Client: Let's start with the surface that the binder covers. The target is NrdH-redoxin, from Bacteria, and the binder is a 93-residue minibinder.
Target sequence: MYMQIKIYSTPMCPYCHMLKDYLKGKGIQFEDINVATDEAAAEEMVKKSGQMGVPVSIIAKDDSTEEVIVGFDKARLNQILGIN
Starting binder sequence: PSISFKEMLRLAKENPKDKAIIVKLARIFIEQVESDPELSKMFPGAIDNLEFMLEELEELDEDEEEEIEEAVEALAQFLIDQLRIYFMVKNRR

The predicted pose of the binder on its target:
């Protein structure tokens, strides 16, 4: 399965760190985007997720579909990414 | 609700190491968001993070002064960043 993952985060966000550590521990690569200093990224996060909190994961699949995950939702991450 | 997000941002930026002020601001933010259905939809991730940080801070022994200061500064910065995101998106006109 071939997917691109963006994580919208801020530097002092504990659930953002937990999410990134979880994905790193599974050997999953992702792009980390600091929305506290990037207005365009913050606007994109809100447009796609409907809310202003971090973390937000955008998982873009080969077929041009995107899954949007708000917060550190391990169960949903496992389902979408095929993690057992 | 006694304090605007603008004043909250100002106080957090001016007092980032003051435990009493920062904890009070974080709790006021949570209370204001949870009492307003529109704000509740905007900030579920922020509330989860703030509650986690407040709990961790409360679990520190009072003699762990350096750990407390670091936790207070992190809480202040998280709150500041969340308010900045709000103003970048909501009040951009």
């Amino acid at each position: 399965m071939y997917m691109q993952i963006k994580i919208y985060s801020t530097p002092m966000c504990p659930y953002c760190h937990m999410l990134k550590d979880y994905l790193k521990g599974k050997g999953i690569q992702f792009e980390d985007i600091n929305v506290a200093t990037d207005e365009a990224a913050a606007e994109e996060m809100v447009k796609k997720s409907g809310q202003m909190g971090v973390p937000v994961s955008i998982i873009a699949k080969d077929d041009s579909t995107e899954e949007v995950i708000v917060g550190f939702d391990k169960a949903r991450l496992n389902q979408i990414l095929g993690i057992n | 609700p006694s304090i605007s997000f603008k004043e909250m941002l100002r106080l957090a930026k001016e007092n980032p190491k003051d435990k009493a002020i920062i904890v009070k601001l974080a709790r006021i933010f949570i209370e204001q968001v949870e009492s307003d259905p529109e704000l509740s939809k905007m900030f579920p991730g922020a509330i989860d993070n703030l509650e986690f940080m407040l709990e961790e801070l409360e679990e520190l022994d009072e003699d762990e002064e350096e750990e407390i200061e670091e936790a207070v500064e992190a809480l202040a910065q998280f709150l500041i960043d969340q308010l900045r995101i709000y103003f970048m998106v909501k009040n951009r006109r």
What does that surface look like?

Consultant: It is a mostly nonpolar patch built from several segments of the target. One is the loop T10 to C13 running into the helix with P14, Y15 and M18; C13 to C16 is the CPYC motif typical of redoxins. Another is the V35 to D38 loop and the helix after it, where A42 and V46 offer grease and E39 and E43 offer negative charge. Between them lies the G50 to P55 loop, with M52 prominent, and V70 and G71 sit at one edge.

Client: And how does the starting binder meet it?

Consultant: With its helices 3 and 4. On helix 3, M42 pairs backbone to backbone with the target's M52, F43 also covers M52, F52 covers P14, Y15 and M18, and N49 hydrogen-bonds to the backbone of Y15 and V54. On helix 4, F78 meets M12 and C13, D81 meets T10 and A36, Q82 hydrogen-bonds to the backbone of M52, and I85, M88 and V89 cover the V35 to V46 region. Every structure and every binding effect discussed here is computed: plausible estimates from a structure prediction model, not laboratory measurements.

Client: The first variant changes three helix 4 residues: D81K, M88H and K90H. In the incumbent, D81 touches the target's T10 and A36, M88 touches A36 and E39, and K90 touches M52. What happens?

Consultant: Predicted affinity is much lower, so the starting design remains the incumbent. The model finds no trustworthy placement for this binder, which leaves no new contacts to compare. One possible reason is that histidine is a poorer match than methionine for the nonpolar part of the M88 site, but the three substitutions can't be separated.

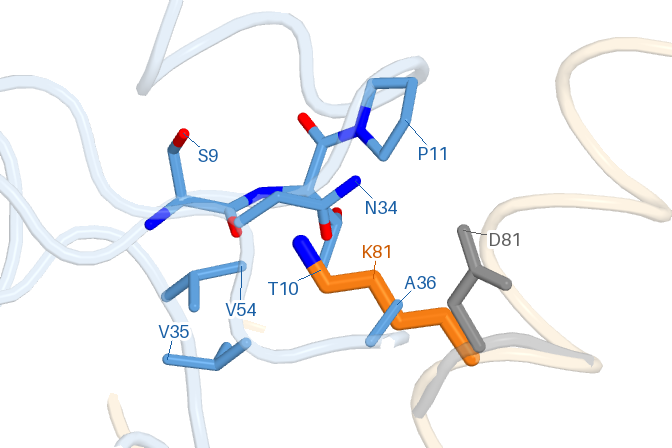
D81K, with the variant laid onto the earlier design's pose: old side chain gray, new one orange, and target residues including T10, V35 and A36 blue. Here and below, any dashes link polar atoms that lie close in one sampled model; the text goes by what most predictions agree on, which may be fewer bonds.

Client: Next, F52L on helix 3 with A74L and V89A on helix 4. Two of these shrink a nonpolar side chain and one enlarges it.

Consultant: The combination is predicted to be tolerated, ranking about level with the incumbent, which stays. L52 keeps the target's P14 and Y15 but gives up M18. L74 still covers M12, as A74 does. A89 reaches only V46, where V89 also touches A42, E43 and M52. New backbone hydrogen bonds appear from K41 to Q51 and between M42 and G53, and these perhaps offset the lost packing.

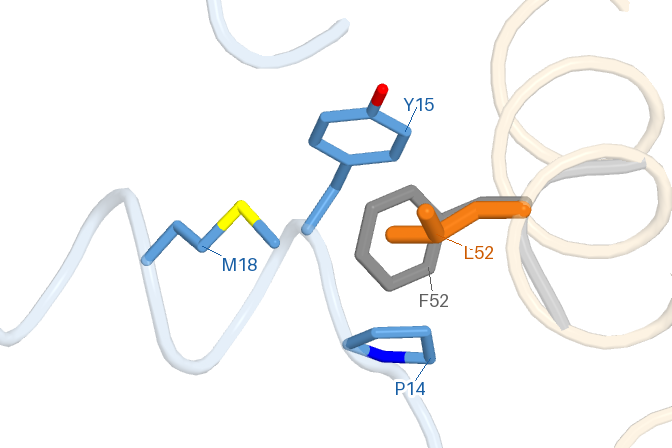
F52L beside the target's P14, Y15 and M18.

Client: Now F43Q and N49Q on helix 3, plus K90I on helix 4. N49 is the residue that bonds to the backbone of the target's Y15 and V54. Can glutamine stand in for it?

Consultant: This is a far poorer predicted binder, and the incumbent stays. Again the model offers no dependable pose, so the fate of each contact is unknown. Glutamine has the same amide as asparagine on a longer chain, and that extra length may not suit the N49 site. F43Q also puts a polar group where a ring covers M52, so the blame may be shared.

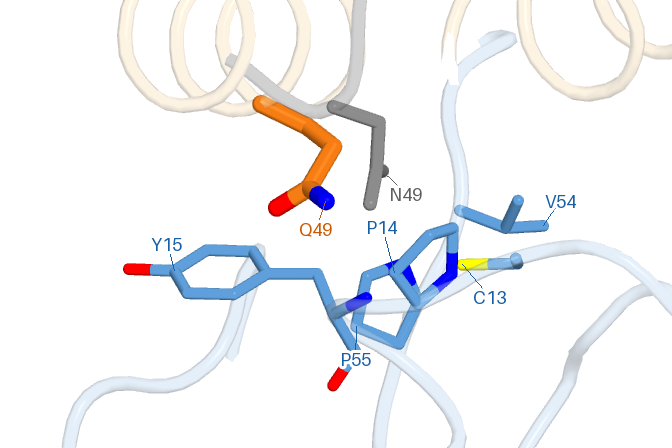
N49Q beside the target's C13, P14, Y15, V54 and P55.

Client: The next variant trades one nonpolar side chain for another at three places on helix 4: F78L, I85V and V89I.

Consultant: The predicted effect is close to nil, and the incumbent holds. L78 keeps the target's M12 and C13 and adds P14. V85 keeps V35 and adds M52. I89 retains all four of V89's partners: A42, E43, V46 and M52. The likely reading is that these sites accept modest changes of shape while the side chains stay nonpolar.

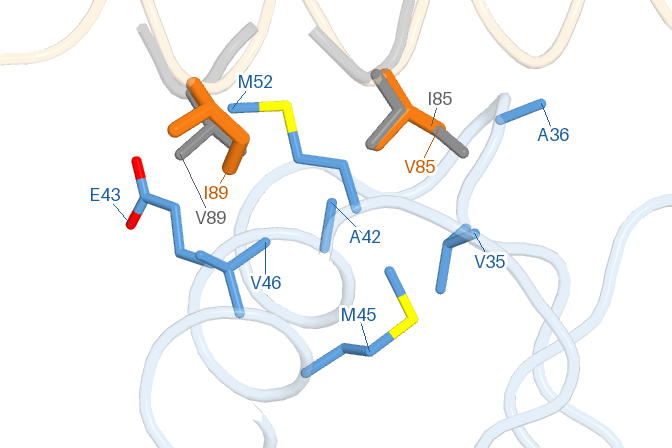
V89I and I85V beside target residues including V35, A42, V46 and M52.

Client: What about K41E and D48E on helix 3, with R92Y near the end of helix 4? K41 only grazes the target's G50 and Q51, D48 touches Y15, and R92 has no steady partner.

Consultant: It ranks about the same, so nothing is carried forward. E41 grazes the same two residues, and E48 still touches Y15. Y92 gains contact with E43, and I85 now reaches A36 as well. The swap at 41 reverses a charge, but the side chain there has little contact to lose.

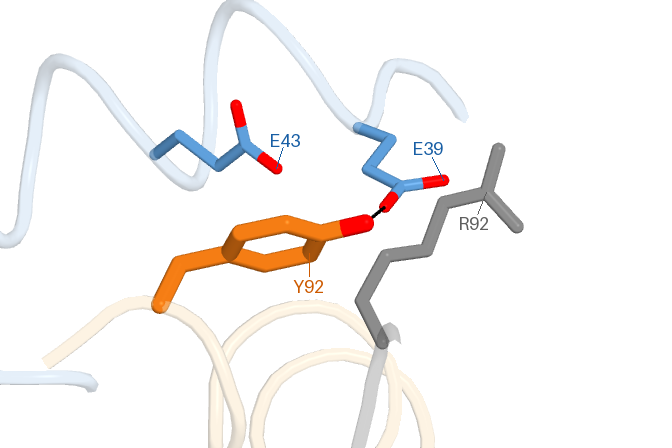
R92Y, with the old binder laid onto the new pose, beside the target's E39 and E43.

Client: M53I on helix 3 comes with D81E and M88K on helix 4. D81E keeps the negative charge and lengthens the side chain.

Consultant: Predicted affinity is much lower, and the incumbent stays. E81 actually gains hydrogen bonds, to T10 and to the backbone of M12, but loses A36. K88 keeps E39 and also loses A36, while I53 still covers P14. R92 forms a salt bridge with E43, yet A74 lets go of M12, I85 of V35 and V89 of A42. The new polar contacts probably don't repay the lost nonpolar ones.

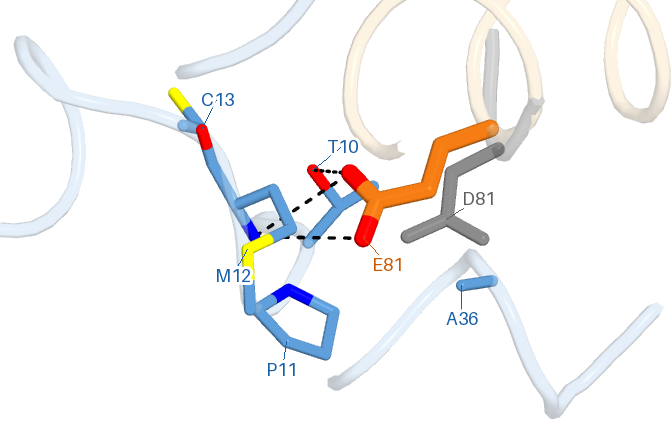
D81E beside target residues including T10, M12 and A36.

Client: Then N49F on helix 3, with Q82F and K90H on helix 4. Both N49 and Q82 bond to the target's backbone in the incumbent.

Consultant: The predicted effect is strongly negative, and the incumbent is unchanged. No reliable pose emerges. Phenylalanine's side chain can't hydrogen-bond as asparagine's and glutamine's do, so losing those bonds to Y15, V54 and M52 is a reasonable suspect, though K90H changes too.

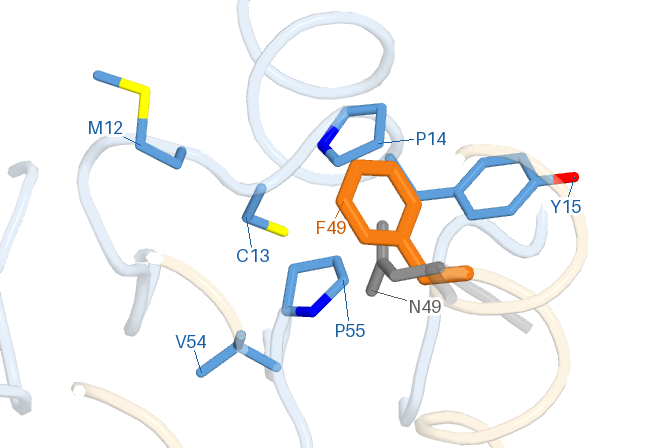
N49F, with the variant laid onto the earlier design's pose, beside target residues including P14, Y15 and V54.

Client: The next variant puts three aromatic rings on helix 4: Q77Y, D81F and K90F. Q77 touches the target's M12 in the incumbent.

Consultant: It ranks lower, though the drop is smaller than the steepest ones so far, and the incumbent stays. F81 adds V35 and V54 to T10 and A36, and F90 keeps M52. Y77, however, only brushes M12, I85 loses V35 and Y86 loses M52. Perhaps the bulky rings gain their own contacts at their neighbors' expense.

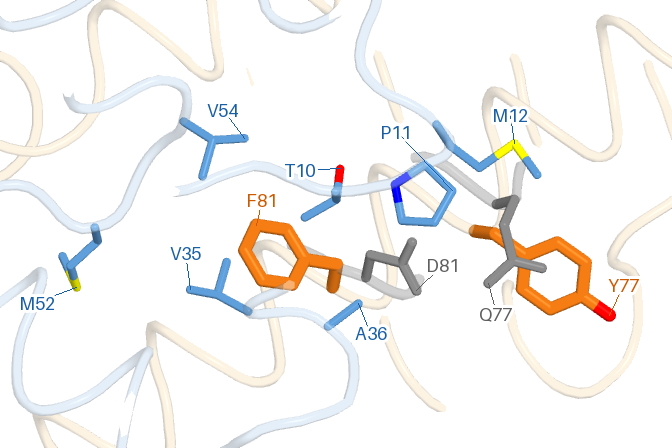
D81F and Q77Y beside target residues including T10, M12, V35, A36 and V54.

Client: Now M42S and G45L on helix 3, and R92S on helix 4. G45 has no side chain to speak of and merely skims the target's Q51 and V54.

Consultant: This is a better predicted binder, and it becomes the incumbent. L45 covers G53, V54, V70 and G71, a nonpolar strip that glycine leaves largely open. S42 keeps both the backbone pairing and the packing with M52, and S92 gains a hydrogen bond to E43. The new leucine contact is the largest visible change, but no variant isolates it.

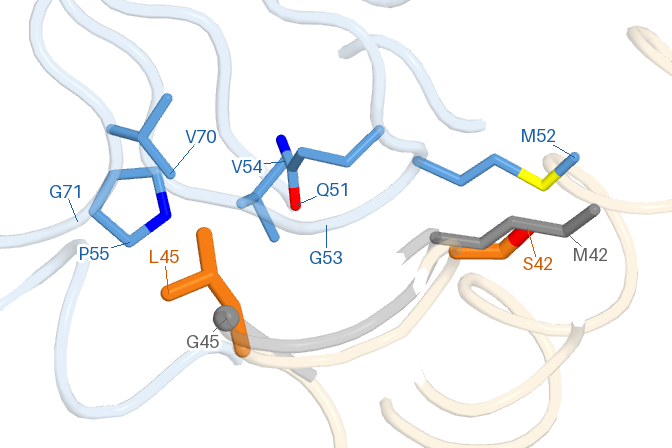
G45L and M42S beside target residues including M52, G53, V54, V70 and G71.

Client: Against that new incumbent, with S42, L45 and S92 in place, the next variant has F52Y on helix 3, L60I in a loop and N91R on helix 4.

Consultant: It is predicted to be tolerated, with no real change in rank, so the incumbent stays. Y52 covers P14, Y15 and M18 just as F52 does. Residue 60 has no steady target contact before or after, and R91 only grazes E39. Tyrosine keeps the aromatic ring, which fits the unchanged contacts.

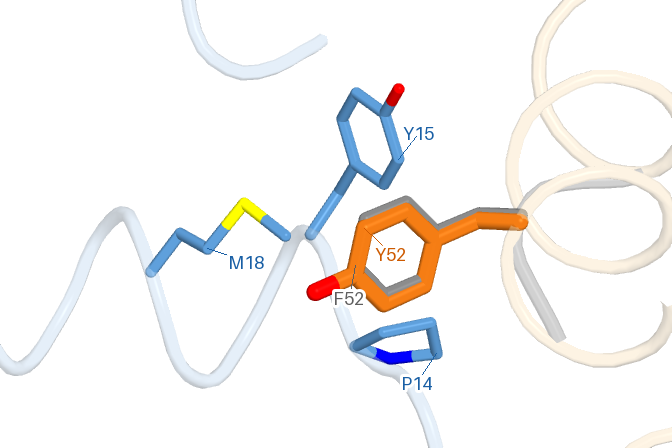
F52Y beside the target's P14, Y15 and M18.

Client: N49M and M53I on helix 3, with F78Q on helix 4. That makes one polar site nonpolar and one nonpolar site polar.

Consultant: The combination is predicted to be severely damaging, and the incumbent stays. M49 touches C13, Y15 and V54 but makes none of N49's hydrogen bonds. Q78 only skims the loop that F78 covers, and I53 keeps P14. L45 loses G53 and V54, and A74 loses M12. Swapped polarity at 49 and 78 is the likely problem, with no way to divide it.

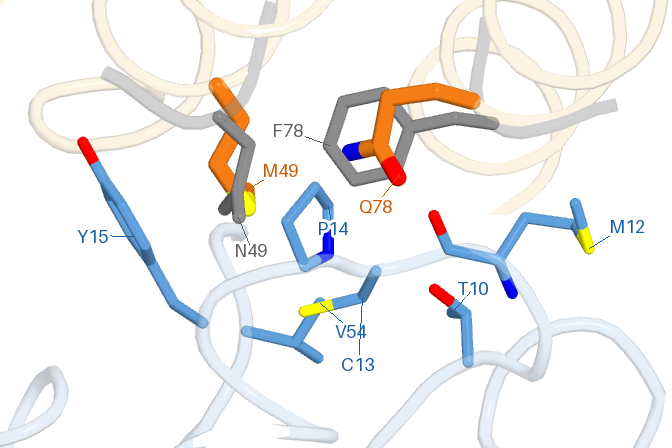
N49M and F78Q beside target residues including M12, C13, Y15 and V54.

Client: L45F and N49S on helix 3 join I85V on helix 4. Is a larger ring welcome at 45, and a smaller polar group at 49?

Consultant: Predicted affinity is lower, and the incumbent holds. F45 keeps V70 and G71 but loses G53 and V54. S49 touches only P14 and makes no hydrogen bond to the target, while V85 still covers V35. Serine is shorter than asparagine and probably can't replace its bonds.

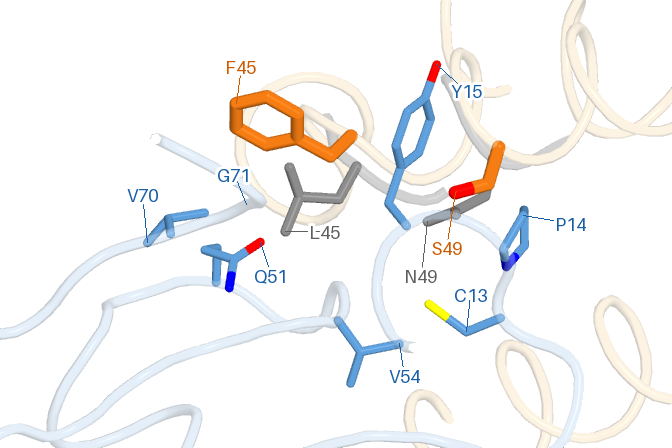
L45F and N49S beside target residues including P14, Y15, V54, V70 and G71.

Client: Three helix 4 changes next: Q77S, F78L and D81N. The last removes a charge while barely altering size.

Consultant: It ranks far lower, and the incumbent stays. The contacts don't account for the size of the fall: S77 still meets M12, N81 still meets T10 and A36, and L78 trades M12 for P14 while keeping C13.

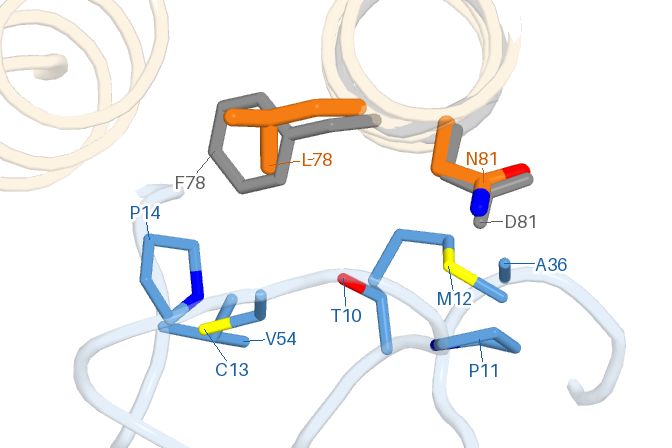
F78L and D81N beside target residues including T10, M12, C13, P14 and A36.

Client: What of L45Y and M53F on helix 3, with Y86A on helix 4? Y86 covers the target's M52.

Consultant: This is a much poorer predicted binder, so the incumbent remains. Y45 holds V70 and G71 but not G53 or V54, and F53 keeps P14. A86 scarcely reaches M52, which S42 and V89 also lose. Removing the large Y86 ring plausibly uncovers M52, though the other two changes may contribute.

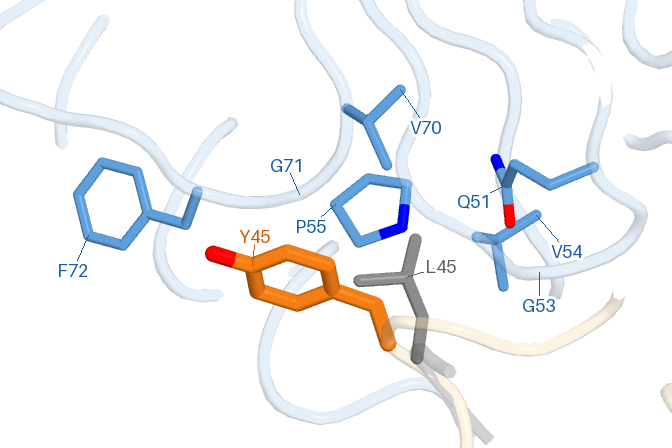
L45Y beside target residues including G53, V54, V70 and G71.

Client: F43W and D48L on helix 3, with D81F on helix 4: all three end up large and nonpolar.

Consultant: The predicted effect is neutral, and the incumbent stays. W43 still covers M52, and L48 still covers Y15. F81 again spans T10, V35, A36 and V54, and I85 gains M52, while S42 loses M52 and both A74 and Q77 lose M12. Gains and losses seem to balance.

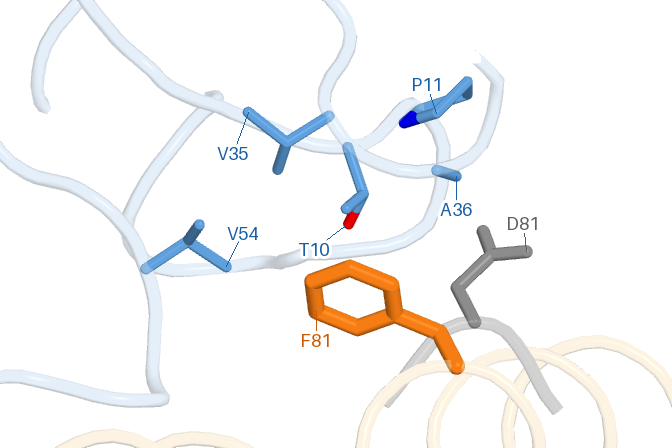
D81F beside the target's T10, P11, V35, A36 and V54.

Client: Next are D48Q on helix 3, and I85W and Y86F on helix 4. I85 touches the target's V35, so tryptophan is a big step up in size.

Consultant: Predicted affinity is much lower, and the incumbent is kept. W85 spreads over T10, V35, A42, M52 and V54, while Q48 and F86 keep their old partners. Elsewhere A74 loses M12, D81 loses T10 and M88 loses A36. The bulk of tryptophan may disturb its neighbors, so more contact at one site isn't enough.

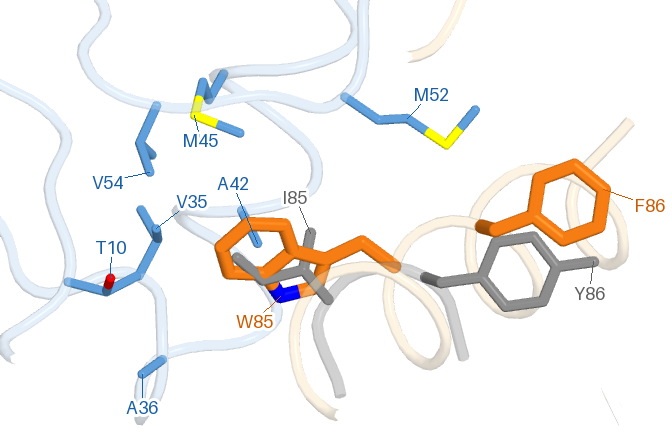
I85W and Y86F beside target residues including T10, V35, A42, M52 and V54.

Client: L45H on helix 3, with A74P and Q82N on helix 4.

Consultant: The predicted effect is strongly negative, and the incumbent stays. H45 keeps only V70 and G71, and P74 still touches M12. N82 has no steady contact, so the bond to the backbone of M52 is gone; asparagine is shorter than glutamine and may simply not reach. Proline within a helix is another suspect.

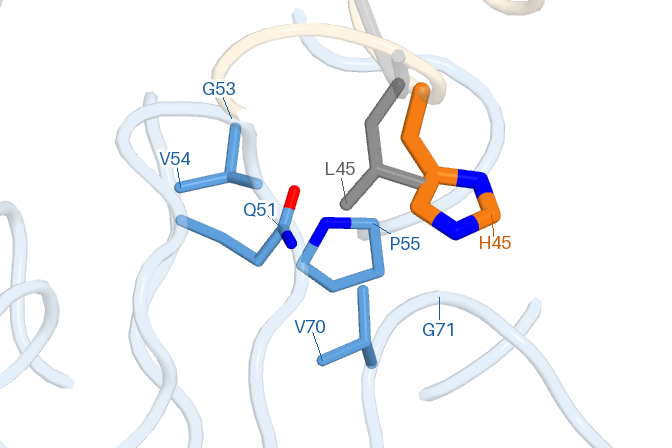
L45H beside target residues including G53, V54, V70 and G71.

Client: L45V and D48E on helix 3, with D81S on helix 4. These are fairly conservative in size, but D81S drops a charge.

Consultant: It ranks far lower, and the incumbent holds. V45 keeps V54, V70 and G71 but loses G53. S81 keeps T10 and loses A36, A74 loses M12, and E48 still meets Y15. K41 gains a backbone bond to Q51 and I85 gains M52. Smaller side chains at 45 and 81 may cover less, yet these modest losses hardly explain so large a drop.

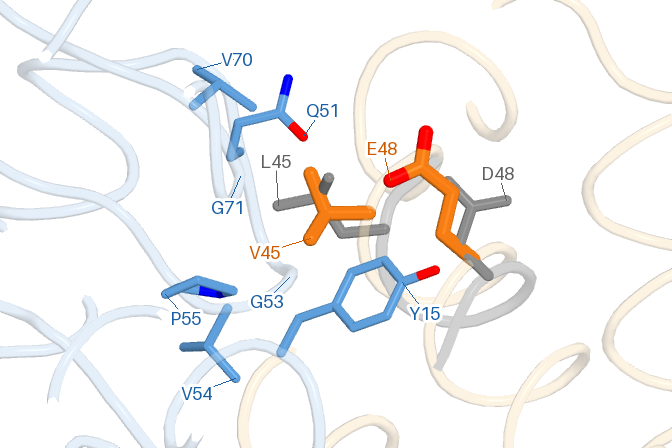
L45V and D48E beside target residues including Y15, G53, V54, V70 and G71.

Client: And I21V on helix 2, with F43L and F52Y on helix 3? Residue 21 has no steady target contact.

Consultant: This is a better predicted binder, and it becomes the incumbent. L43 still covers M52, and Y52 still covers P14, Y15 and M18. K41 gains a backbone hydrogen bond to Q51, and I85 adds A36. Those additions may help, but the contacts don't show which substitution matters.

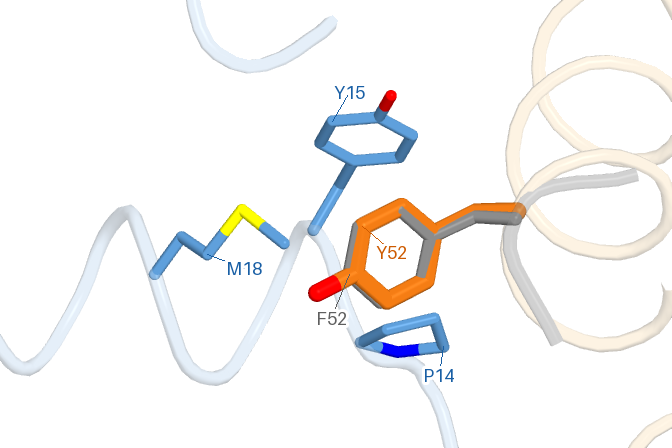
F52Y beside the target's P14, Y15 and M18.

Client: So which design is best overall?

Consultant: That last one. It carries I21V, M42S, F43L, G45L, F52Y and R92S relative to the start, and its predicted affinity is far higher than the starting design's.
Final binder sequence: PSISFKEMLRLAKENPKDKAVIVKLARIFIEQVESDPELSKSLPLAIDNLEYMLEELEELDEDEEEEIEEAVEALAQFLIDQLRIYFMVKNSR

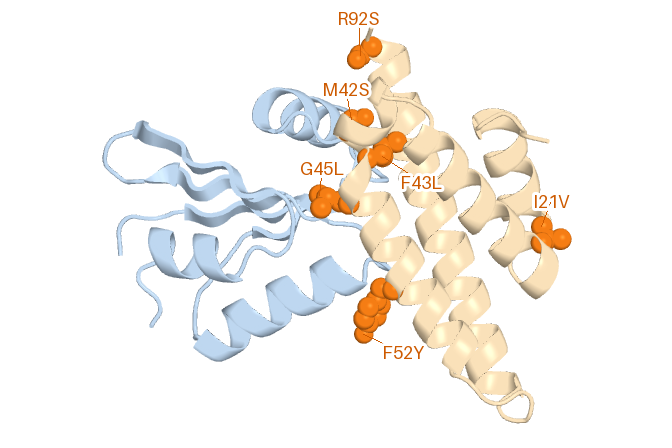
The whole final complex, with the target pale blue, the binder pale orange, and side chains that differ from the start shown as orange spheres.

Client: What, then, does this target want from a binder?

Consultant: The predictions favor a nonpolar face with a few exact polar contacts. At binder position 45, leucine suits the strip formed by G53, V54, V70 and G71; phenylalanine, tyrosine, histidine and valine all appear in lower-ranked variants, always in company. Position 43 favors a nonpolar side chain over M52, with leucine in the best design and tryptophan tolerated. Position 52 accepts phenylalanine, tyrosine or leucine against P14 and Y15.

The polar anchors look strict. N49 bonds to the backbone of Y15 and V54, and Q82 to that of M52; every variant that replaces either one ranks lower. On helix 4, 78, 85 and 89 favor nonpolar side chains of moderate size, though F78L and I85V each appear in both tolerated and lower-ranked variants. M88 and Y86 are best kept, since every variant that changes them falls far.

D81 is also the safer choice: lysine, glutamate, asparagine and serine all accompany large drops, while phenylalanine is tolerated once and lower-ranked once. Position 48 seems more permissive. The things to avoid are polar groups over M52 or M12, oversized rings that displace their neighbors, and trading the N49 or Q82 bonds for grease. Because substitutions always come in threes, these are leanings for each position, not proofs.